Substitutions in a nanobody against a Gluconobacter HTH cro/C1-type domain-containing protein

Target sequence: MPNLTKIIARNVKALRLERDLTISIFAAKAFLSEELVSEIEEGIHRPTPEELLQISEAFQISPSRLLSDH

Starting nanobody (both chains are numbered sequentially): QVQLQESGGGLVQAGGSLRLSCAASGSISSNDIMGWYRQAPGKEREFVAGINGSGKAVYADSVKGRFTISRDNAKNTVYLQMNSLKPEDTAVYYCAVLKFSTDGGGINWGGVRDYWGQGTQVTVSS

Predicted starting complex, target first:
């Protein structure tokens, strides 16, 4: 079962909440739409490699941490 | 499968510049993310900059405006131009690749792996 989309969803949501960011503020920081962020966090949208870069910059982490099951 | 070799580190005075290079052996595609990380003594390794094959670059806030990442796809090489260096930039700099495998026209997400270089020392003296 390919659960990488769900792993990313969990990590993005956890990191956003850890930093006390709303979806609106995080989306602005990442240059993504609020709808796309919501779909990522719901496990509906699998981020492209470019979107992973944008998310990693917004969180100030490596892109590989977004893919980590830990 | 992929081996990474950093070069270009050294000792430089504050305000100076260095250019780091990292050559990858093996297959690197446009979907793969190449990047730079650093680790100062007694600190955790931190993200510095990342870039994909189309040239989309991202930066840690601490280096934005001073560092520039670039990539030469023909040479499978990523560069980090470091300007206006400060003593707090002193660290071992690591090159890394987040590799997205492909099979027949799509990304094989089950085969995503990262690869790391051995690091190069950058020392910025005041």
């Amino acid at each position: 079962m390919p659960n990488l989309t769900k792993i990313i969803a969990r990590n993005v949501k956890a990191l956003r909440l850890e930093r006390d960011l709303t979806i609106s503020i995080f989306a602005a920081k990442a240059f993504l739409s609020e709808e796309l962020v919501s779909e990522i966090e719901e496990g509906i949208h699998r981020p492209t490699p470019e979107e992973l870069l944008q998310i990693s910059e917004a969180f100030q982490i490596s892109p590989s941490r977004l893919l980590s099951d830990h | 499968q992929v081996q990474l070799q950093e070069s270009g580190g050294g000792l430089v005075q504050a305000g100076g510049s260095l250019r780091l290079s990292c050559a990858a052996s093996g297959s690197i595609s446009s979907n793969d993310i190449m990047g730079w990380y650093r680790q100062a003594p007694g600190k955790e390794r931190e993200f510095v900059a990342g870039i994909n094959g189309s040239g989309k670059a991202v930066y840690a806030d601490s280096v934005k405006g001073r560092f520039t990442i670039s990539r030469d796809n023909a040479k499978n090489t990523v560069y980090l131009q470091m300007n206006s260096l400060k003593p707090e930039d002193t660290a071992v700099y690591y090159c890394a690749v987040l590799k997205f495998s492909t099979d027949g026209g799509g990304i094989n997400w089950g085969g995503v792996r990262d690869y790391w270089g051995q690091g190069t020392q950058v020392t910025v003296s005041s």

All structures and effects on binding described here are computed predictions rather than measurements.

1. Do N52T and V58Y leave the binder binding better or worse than the starting design? In the binder's CDR2, Asn52 rests against target Leu53, and Val58 against Leu53 and Glu57. Predicted binding is worse. The candidate has no reliable placement on the target, so its contacts are unknown. Tyrosine may crowd the helix that valine fits against, but either substitution could be responsible.

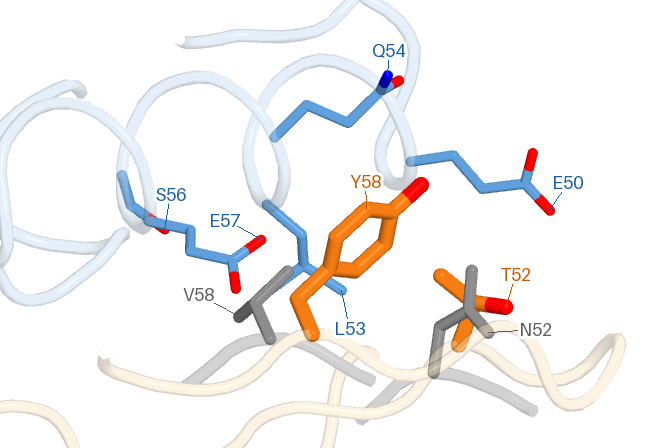
V58Y and N52T near target Glu50, Leu53 and Glu57, with old side chains gray, new ones orange and target residues blue. Each close-up shows one of several predicted models, with close polar atoms joined by dashes; the text goes by what most predictions agree on, which may be fewer bonds.

2. What consequence do I33A and V58Y have for binding? The binder's Ile33, in CDR1, lies against target Pro49, Leu53 and Pro63, while Val58 meets Leu53 and Glu57. Binding is predicted to weaken, and the complex cannot be modelled with confidence. Alanine would cover less of this hydrophobic patch, though its effect cannot be separated from the tyrosine's.

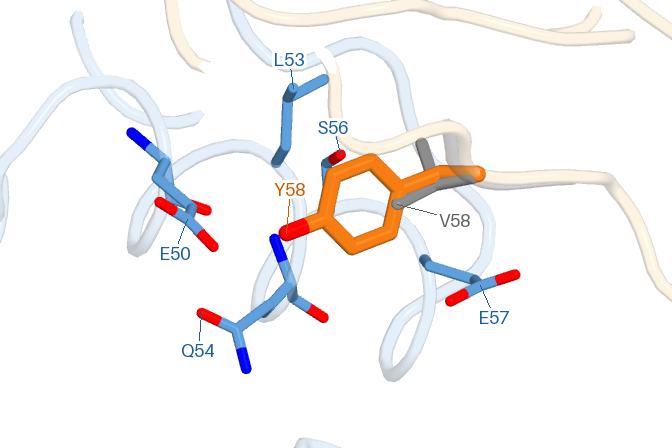
V58Y, overlaid on the earlier design's pose, near target Leu53 and Glu57.

3. Does I51F improve complementarity with the target? The binder's Ile51, in CDR2, only grazes target Leu53. No, predicted binding worsens, with no dependable binding arrangement. Such a marginal contact does not explain the loss; the larger ring may disturb the nanobody's own packing beneath CDR2.

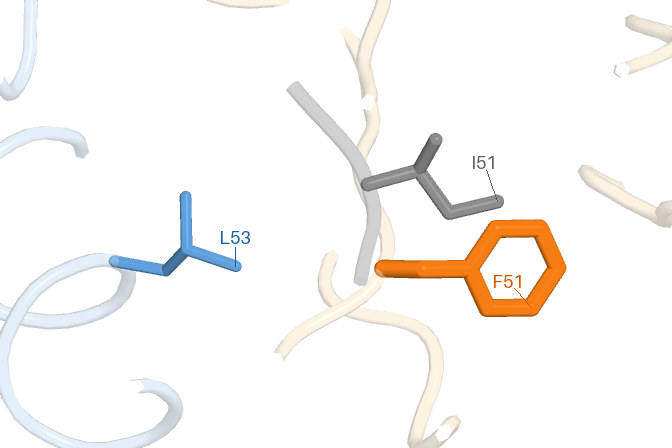
I51F beside target Leu53.

4. Is binding better or worse with V58S and L98R? The binder's Val58 touches target Leu53 and Glu57, and Leu98 in CDR3 sits against Pro63, Ser64 and Leu67. It is predicted to be worse, and the binder's position becomes uncertain. Both substitutions put polar groups where hydrophobic side chains met the target, and arginine's charge may be costly to bury beside proline and leucine.

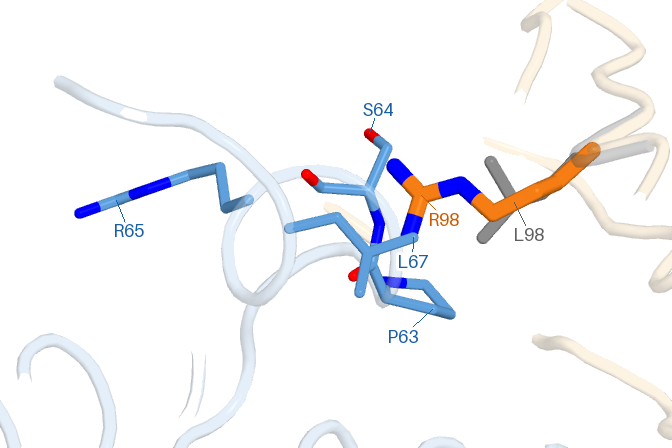
L98R, overlaid on the earlier design's pose, near target Pro63, Ser64 and Leu67.

5. How do V58H and Y59D affect binding? Next to the binder's Val58, which contacts target Leu53 and Glu57, Tyr59 hydrogen-bonds through its backbone to Glu57 and Gln60. Modelled binding becomes weaker, with no trustworthy pose. Aspartate could in principle keep those backbone bonds, but it brings negative charge near Glu57, and histidine may fit Leu53 less well than valine.

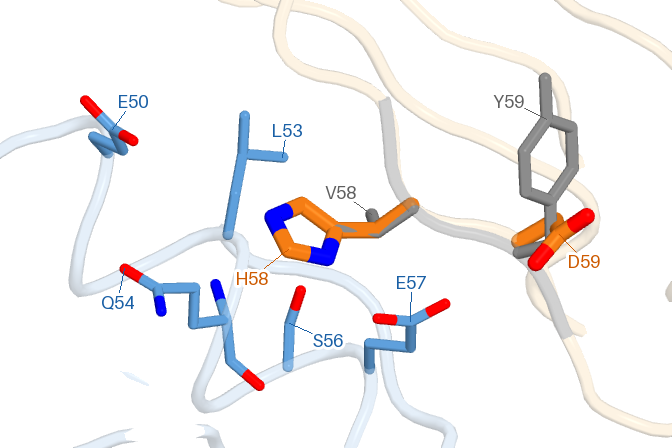
V58H and Y59D, overlaid on the earlier design's pose, near target Leu53 and Glu57.

6. Do I107G and D114E improve the fit at the interface? Both lie in the binder's CDR3, where Ile107 leans on target Pro49 and Asp114 hardly reaches Ser64. Yes, predicted binding improves greatly, and this becomes the best design so far. Glu114, one carbon longer than aspartate, hydrogen-bonds to Ser64. Gly107 makes no lasting contact, but the binder's Trp109 gains packing with target Ile8 and hydrogen bonds with Arg46 and the Pro47 backbone, while its Ile33 loses Pro63. Glycine may free the loop to seat the tryptophan, although neither substitution is tested alone.

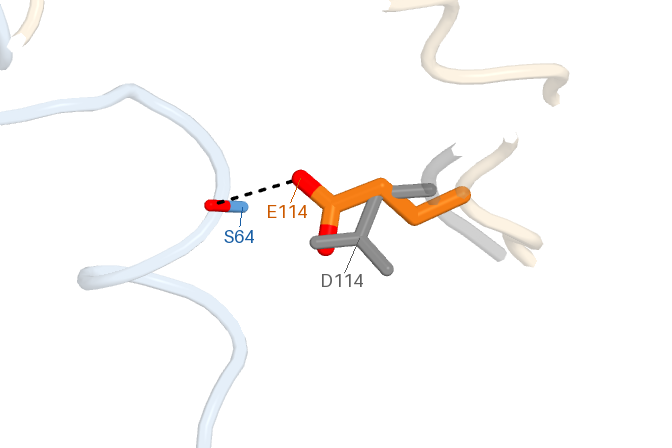
D114E beside target Ser64.

7. With N52Y and Y59P, how does the binder compare with the best design so far? The binder's Asn52 touches target Leu53, and the backbone of its Tyr59 bonds to Glu57 and Gln60. Predicted binding is much worse, and no convincing complex emerges. Proline lacks a backbone NH and restricts the chain, so it could disrupt those bonds; tyrosine may also be too bulky at 52.

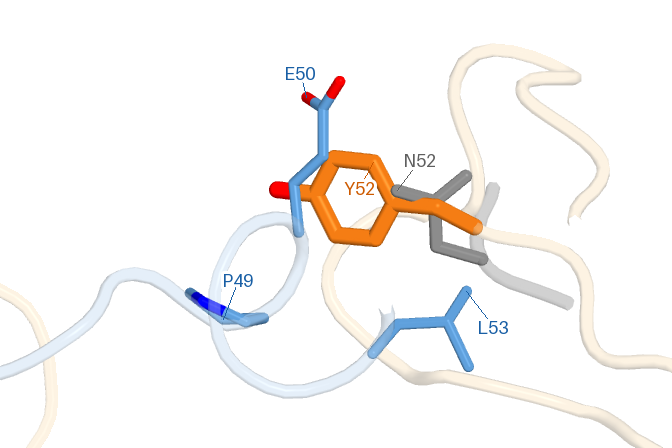
N52Y near target Pro49, Glu50 and Leu53.

8. What do N108T and E114Y do to binding? In the binder's CDR3, Asn108 has no persistent target contact, and Glu114 hydrogen-bonds to target Ser64. Binding is expected to become much weaker. Thr108 also stays clear of the target, while Tyr114 lies against Ser64 and bonds to its backbone. The binder's Asp61 gains a hydrogen bond to target Gln60, but its Phe47 loses Ile61 and its Leu98 loses Leu67. The ring may shift the binder enough to loosen this hydrophobic packing.

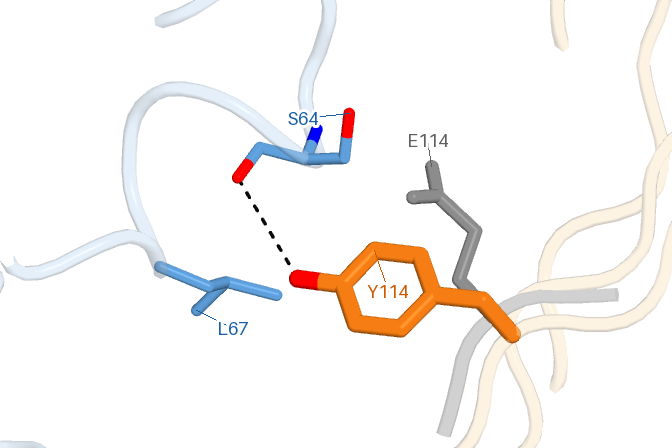
E114Y near target Ser64 and Leu67.

9. Do G111S and E114Q improve complementarity? The binder's Gly111, in CDR3, just brushes target Leu4, and Glu114 bonds to Ser64. Yes, computed binding improves, and both substitutions are carried forward. Gln114 keeps the hydrogen bond, suggesting that it needs no charge. Ser111 makes no regular contact, and the binder's Phe47 and Trp109 lose target Ile61 and Leu52, respectively. The contacts do not account for the gain.

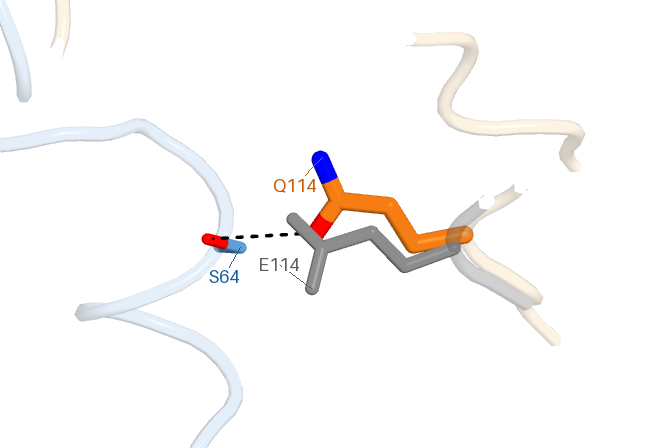
E114Q beside target Ser64.

10. Does the binder fare better or worse with I51L and L98F? Its Ile51 lies at the fringe of target Leu53, while Leu98 nestles against Pro63, Ser64 and Leu67. It is predicted to bind far worse, without a credible docking position. Both substitutions remain hydrophobic, so shape is the likelier problem: a rigid ring may not fit at 98, or altered branching at 51 may unsettle CDR2.

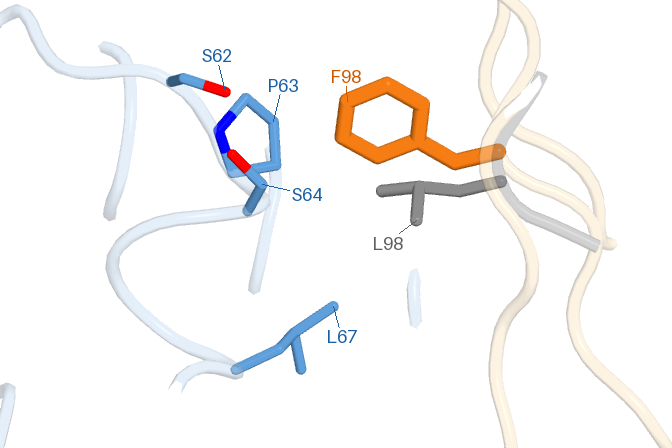
L98F near target Pro63, Ser64 and Leu67.

11. What consequence does V112W have for binding? The binder's Val112, in CDR3, contacts target Leu67. Predicted binding becomes stronger, giving a new best design so far. Trp112 reaches both Leu4 and Leu67, and its broad ring probably covers hydrophobic surface that valine cannot span. The binder's Trp109 also gains Leu67, and its Asn52 forms a hydrogen bond to Glu50, although its Ile33 loses Pro49.

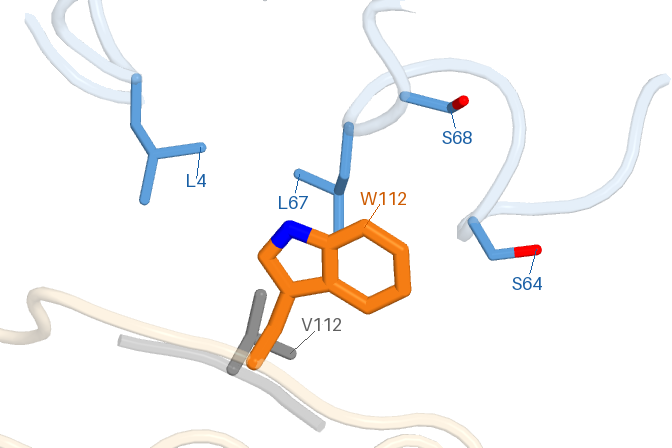
V112W near target Leu4, Ser64 and Leu67.

12. Does F100W give a better fit to the target? The binder's Phe100, in CDR3, sits among target Pro49, Leu52 and Leu67. No, modelled binding worsens sharply. Trp100 keeps those contacts and adds Leu4, and the binder's Trp112 gains a bond to the Leu67 backbone. However, its Trp109 loses both the packing with Ile8 and the backbone bond to Arg46, and its Asn52 loses the bond to Glu50. The larger ring probably displaces Trp109, costing more than it adds.

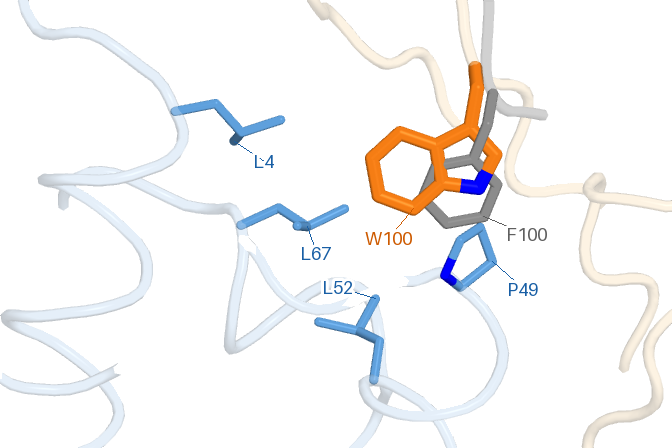
F100W among target Leu4, Pro49, Leu52 and Leu67.

13. Is binding better or worse with V58Y and W112I? The binder's Val58 rests on target Leu53 and Glu57, and its Trp112 spans Leu4 and Leu67. It is predicted to be much worse, with the binding geometry unresolved. Isoleucine presumably gives up the tryptophan's reach. Tyrosine at 58 again accompanies a loss, though never on its own.

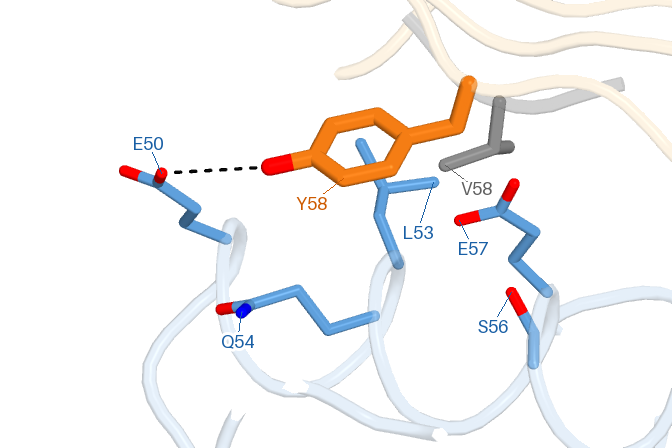
V58Y near target Leu53 and Glu57.

14. What effect do N52S and Q114E have on binding? The binder's Asn52 bonds to target Glu50 and touches Leu53, while Gln114 by now only skims Ser64. Binding is expected to strengthen, and both substitutions are kept. Ser52 bonds to Glu50 and lies against it, and Glu114 restores the bond to Ser64. The binder's Ser54 also bonds to Glu50, its Lys56 meets Gln54, and its Ile33 regains Pro49. Its Asn31 and Phe100 lose Pro49, and Trp109 loses its bond to the Pro47 backbone. The small serine may let CDR2 settle around Glu50, but the gain belongs to the pair.

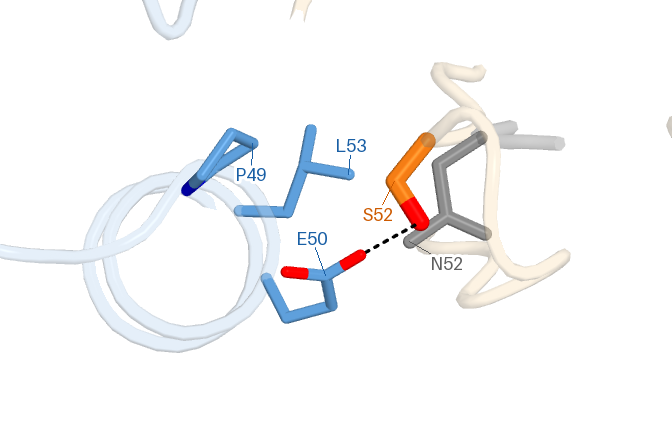
N52S near target Pro49, Glu50 and Leu53.

15. Does N108T improve complementarity? The binder's Asn108 now makes only glancing contact with target Arg46. No, predicted binding is about unchanged, and the substitution is not kept. Thr108 has no stable contact, while the binder's Phe100 gains target Leu4 and its Trp109 loses Ile8. This tolerance suggests that E114Y drove the loss in candidate 8, although the surrounding sequence differs.

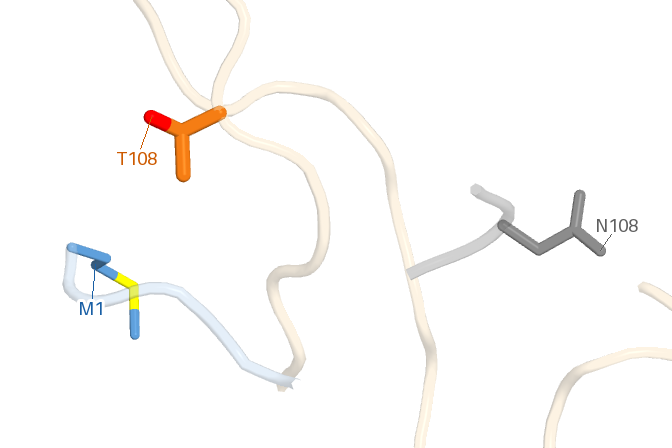
N108T near target Met1, with the old binder overlaid on the new pose.

16. Do S52K and D103R leave binding better or worse? The binder's Ser52 bonds to and rests against target Glu50, and Asp103 in CDR3 is scarcely in contact with Met1. Computed binding is far worse, and the binder cannot be placed reliably. Lysine's charge would seem to suit Glu50, but its long chain may not fit where serine does. The arginine could also contribute.

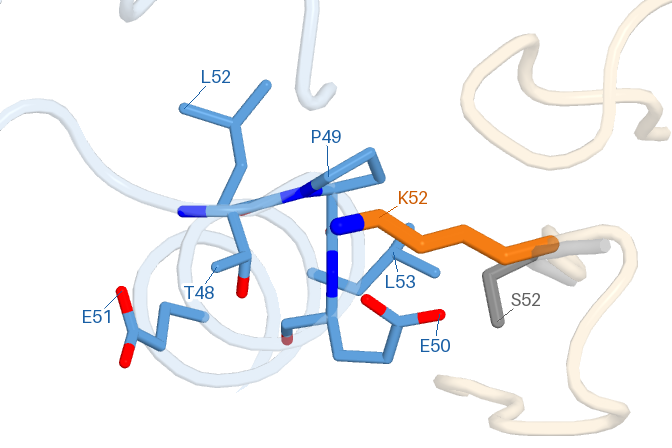
S52K, overlaid on the earlier design's pose, near target Pro49, Glu50 and Leu53.

The best design overall is candidate 14, which differs from the start by N52S, I107G, G111S, V112W and D114E. It is predicted to bind far better, with a confidently modelled interface.

Final sequence: QVQLQESGGGLVQAGGSLRLSCAASGSISSNDIMGWYRQAPGKEREFVAGISGSGKAVYADSVKGRFTISRDNAKNTVYLQMNSLKPEDTAVYYCAVLKFSTDGGGGNWGSWREYWGQGTQVTVSS

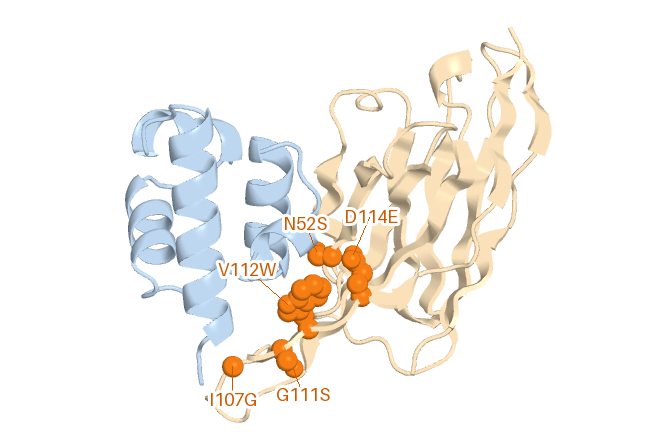
The final complex, with the target pale blue, the binder pale orange and the side chains that differ from the start as orange spheres.

What does this target want from a binder? The predictions favor hydrophobic cover from CDR3: Trp109 against target Leu4, Ile8, Leu52 and the Arg46 to Thr48 loop, Trp112 across Leu4 and Leu67, Phe100 on Leu67, and Leu98 against Pro63, Ser64 and Leu67. Glycine at binder position 107, serine at 111 and glutamate or glutamine at 114, within reach of target Ser64, appear in improved candidates, though only in paired substitutions.

Along the target helix bearing Glu50, Leu53 and Glu57, the favored binder has small hydroxyl side chains at 52 and 54 to bond with Glu50, and aliphatic Ile33 and Val58 against Leu53. It retains the Tyr59 backbone bonds to Glu57 and Gln60, and the framework contacts: Lys64 in a salt bridge with target Glu57, Asp61 with Gln60, and Tyr37 and Phe47 against Ser62.

The predictions argue most directly against phenylalanine at binder position 51 and tryptophan at 100. With less certainty, since these substitutions come in pairs, they disfavor replacing Val58, Tyr59 or Leu98, shrinking Ile33 or Trp112, and placing threonine, tyrosine or lysine at 52 or tyrosine at 114. Added bulk is favored where it reaches open hydrophobic surface without displacing a neighbor.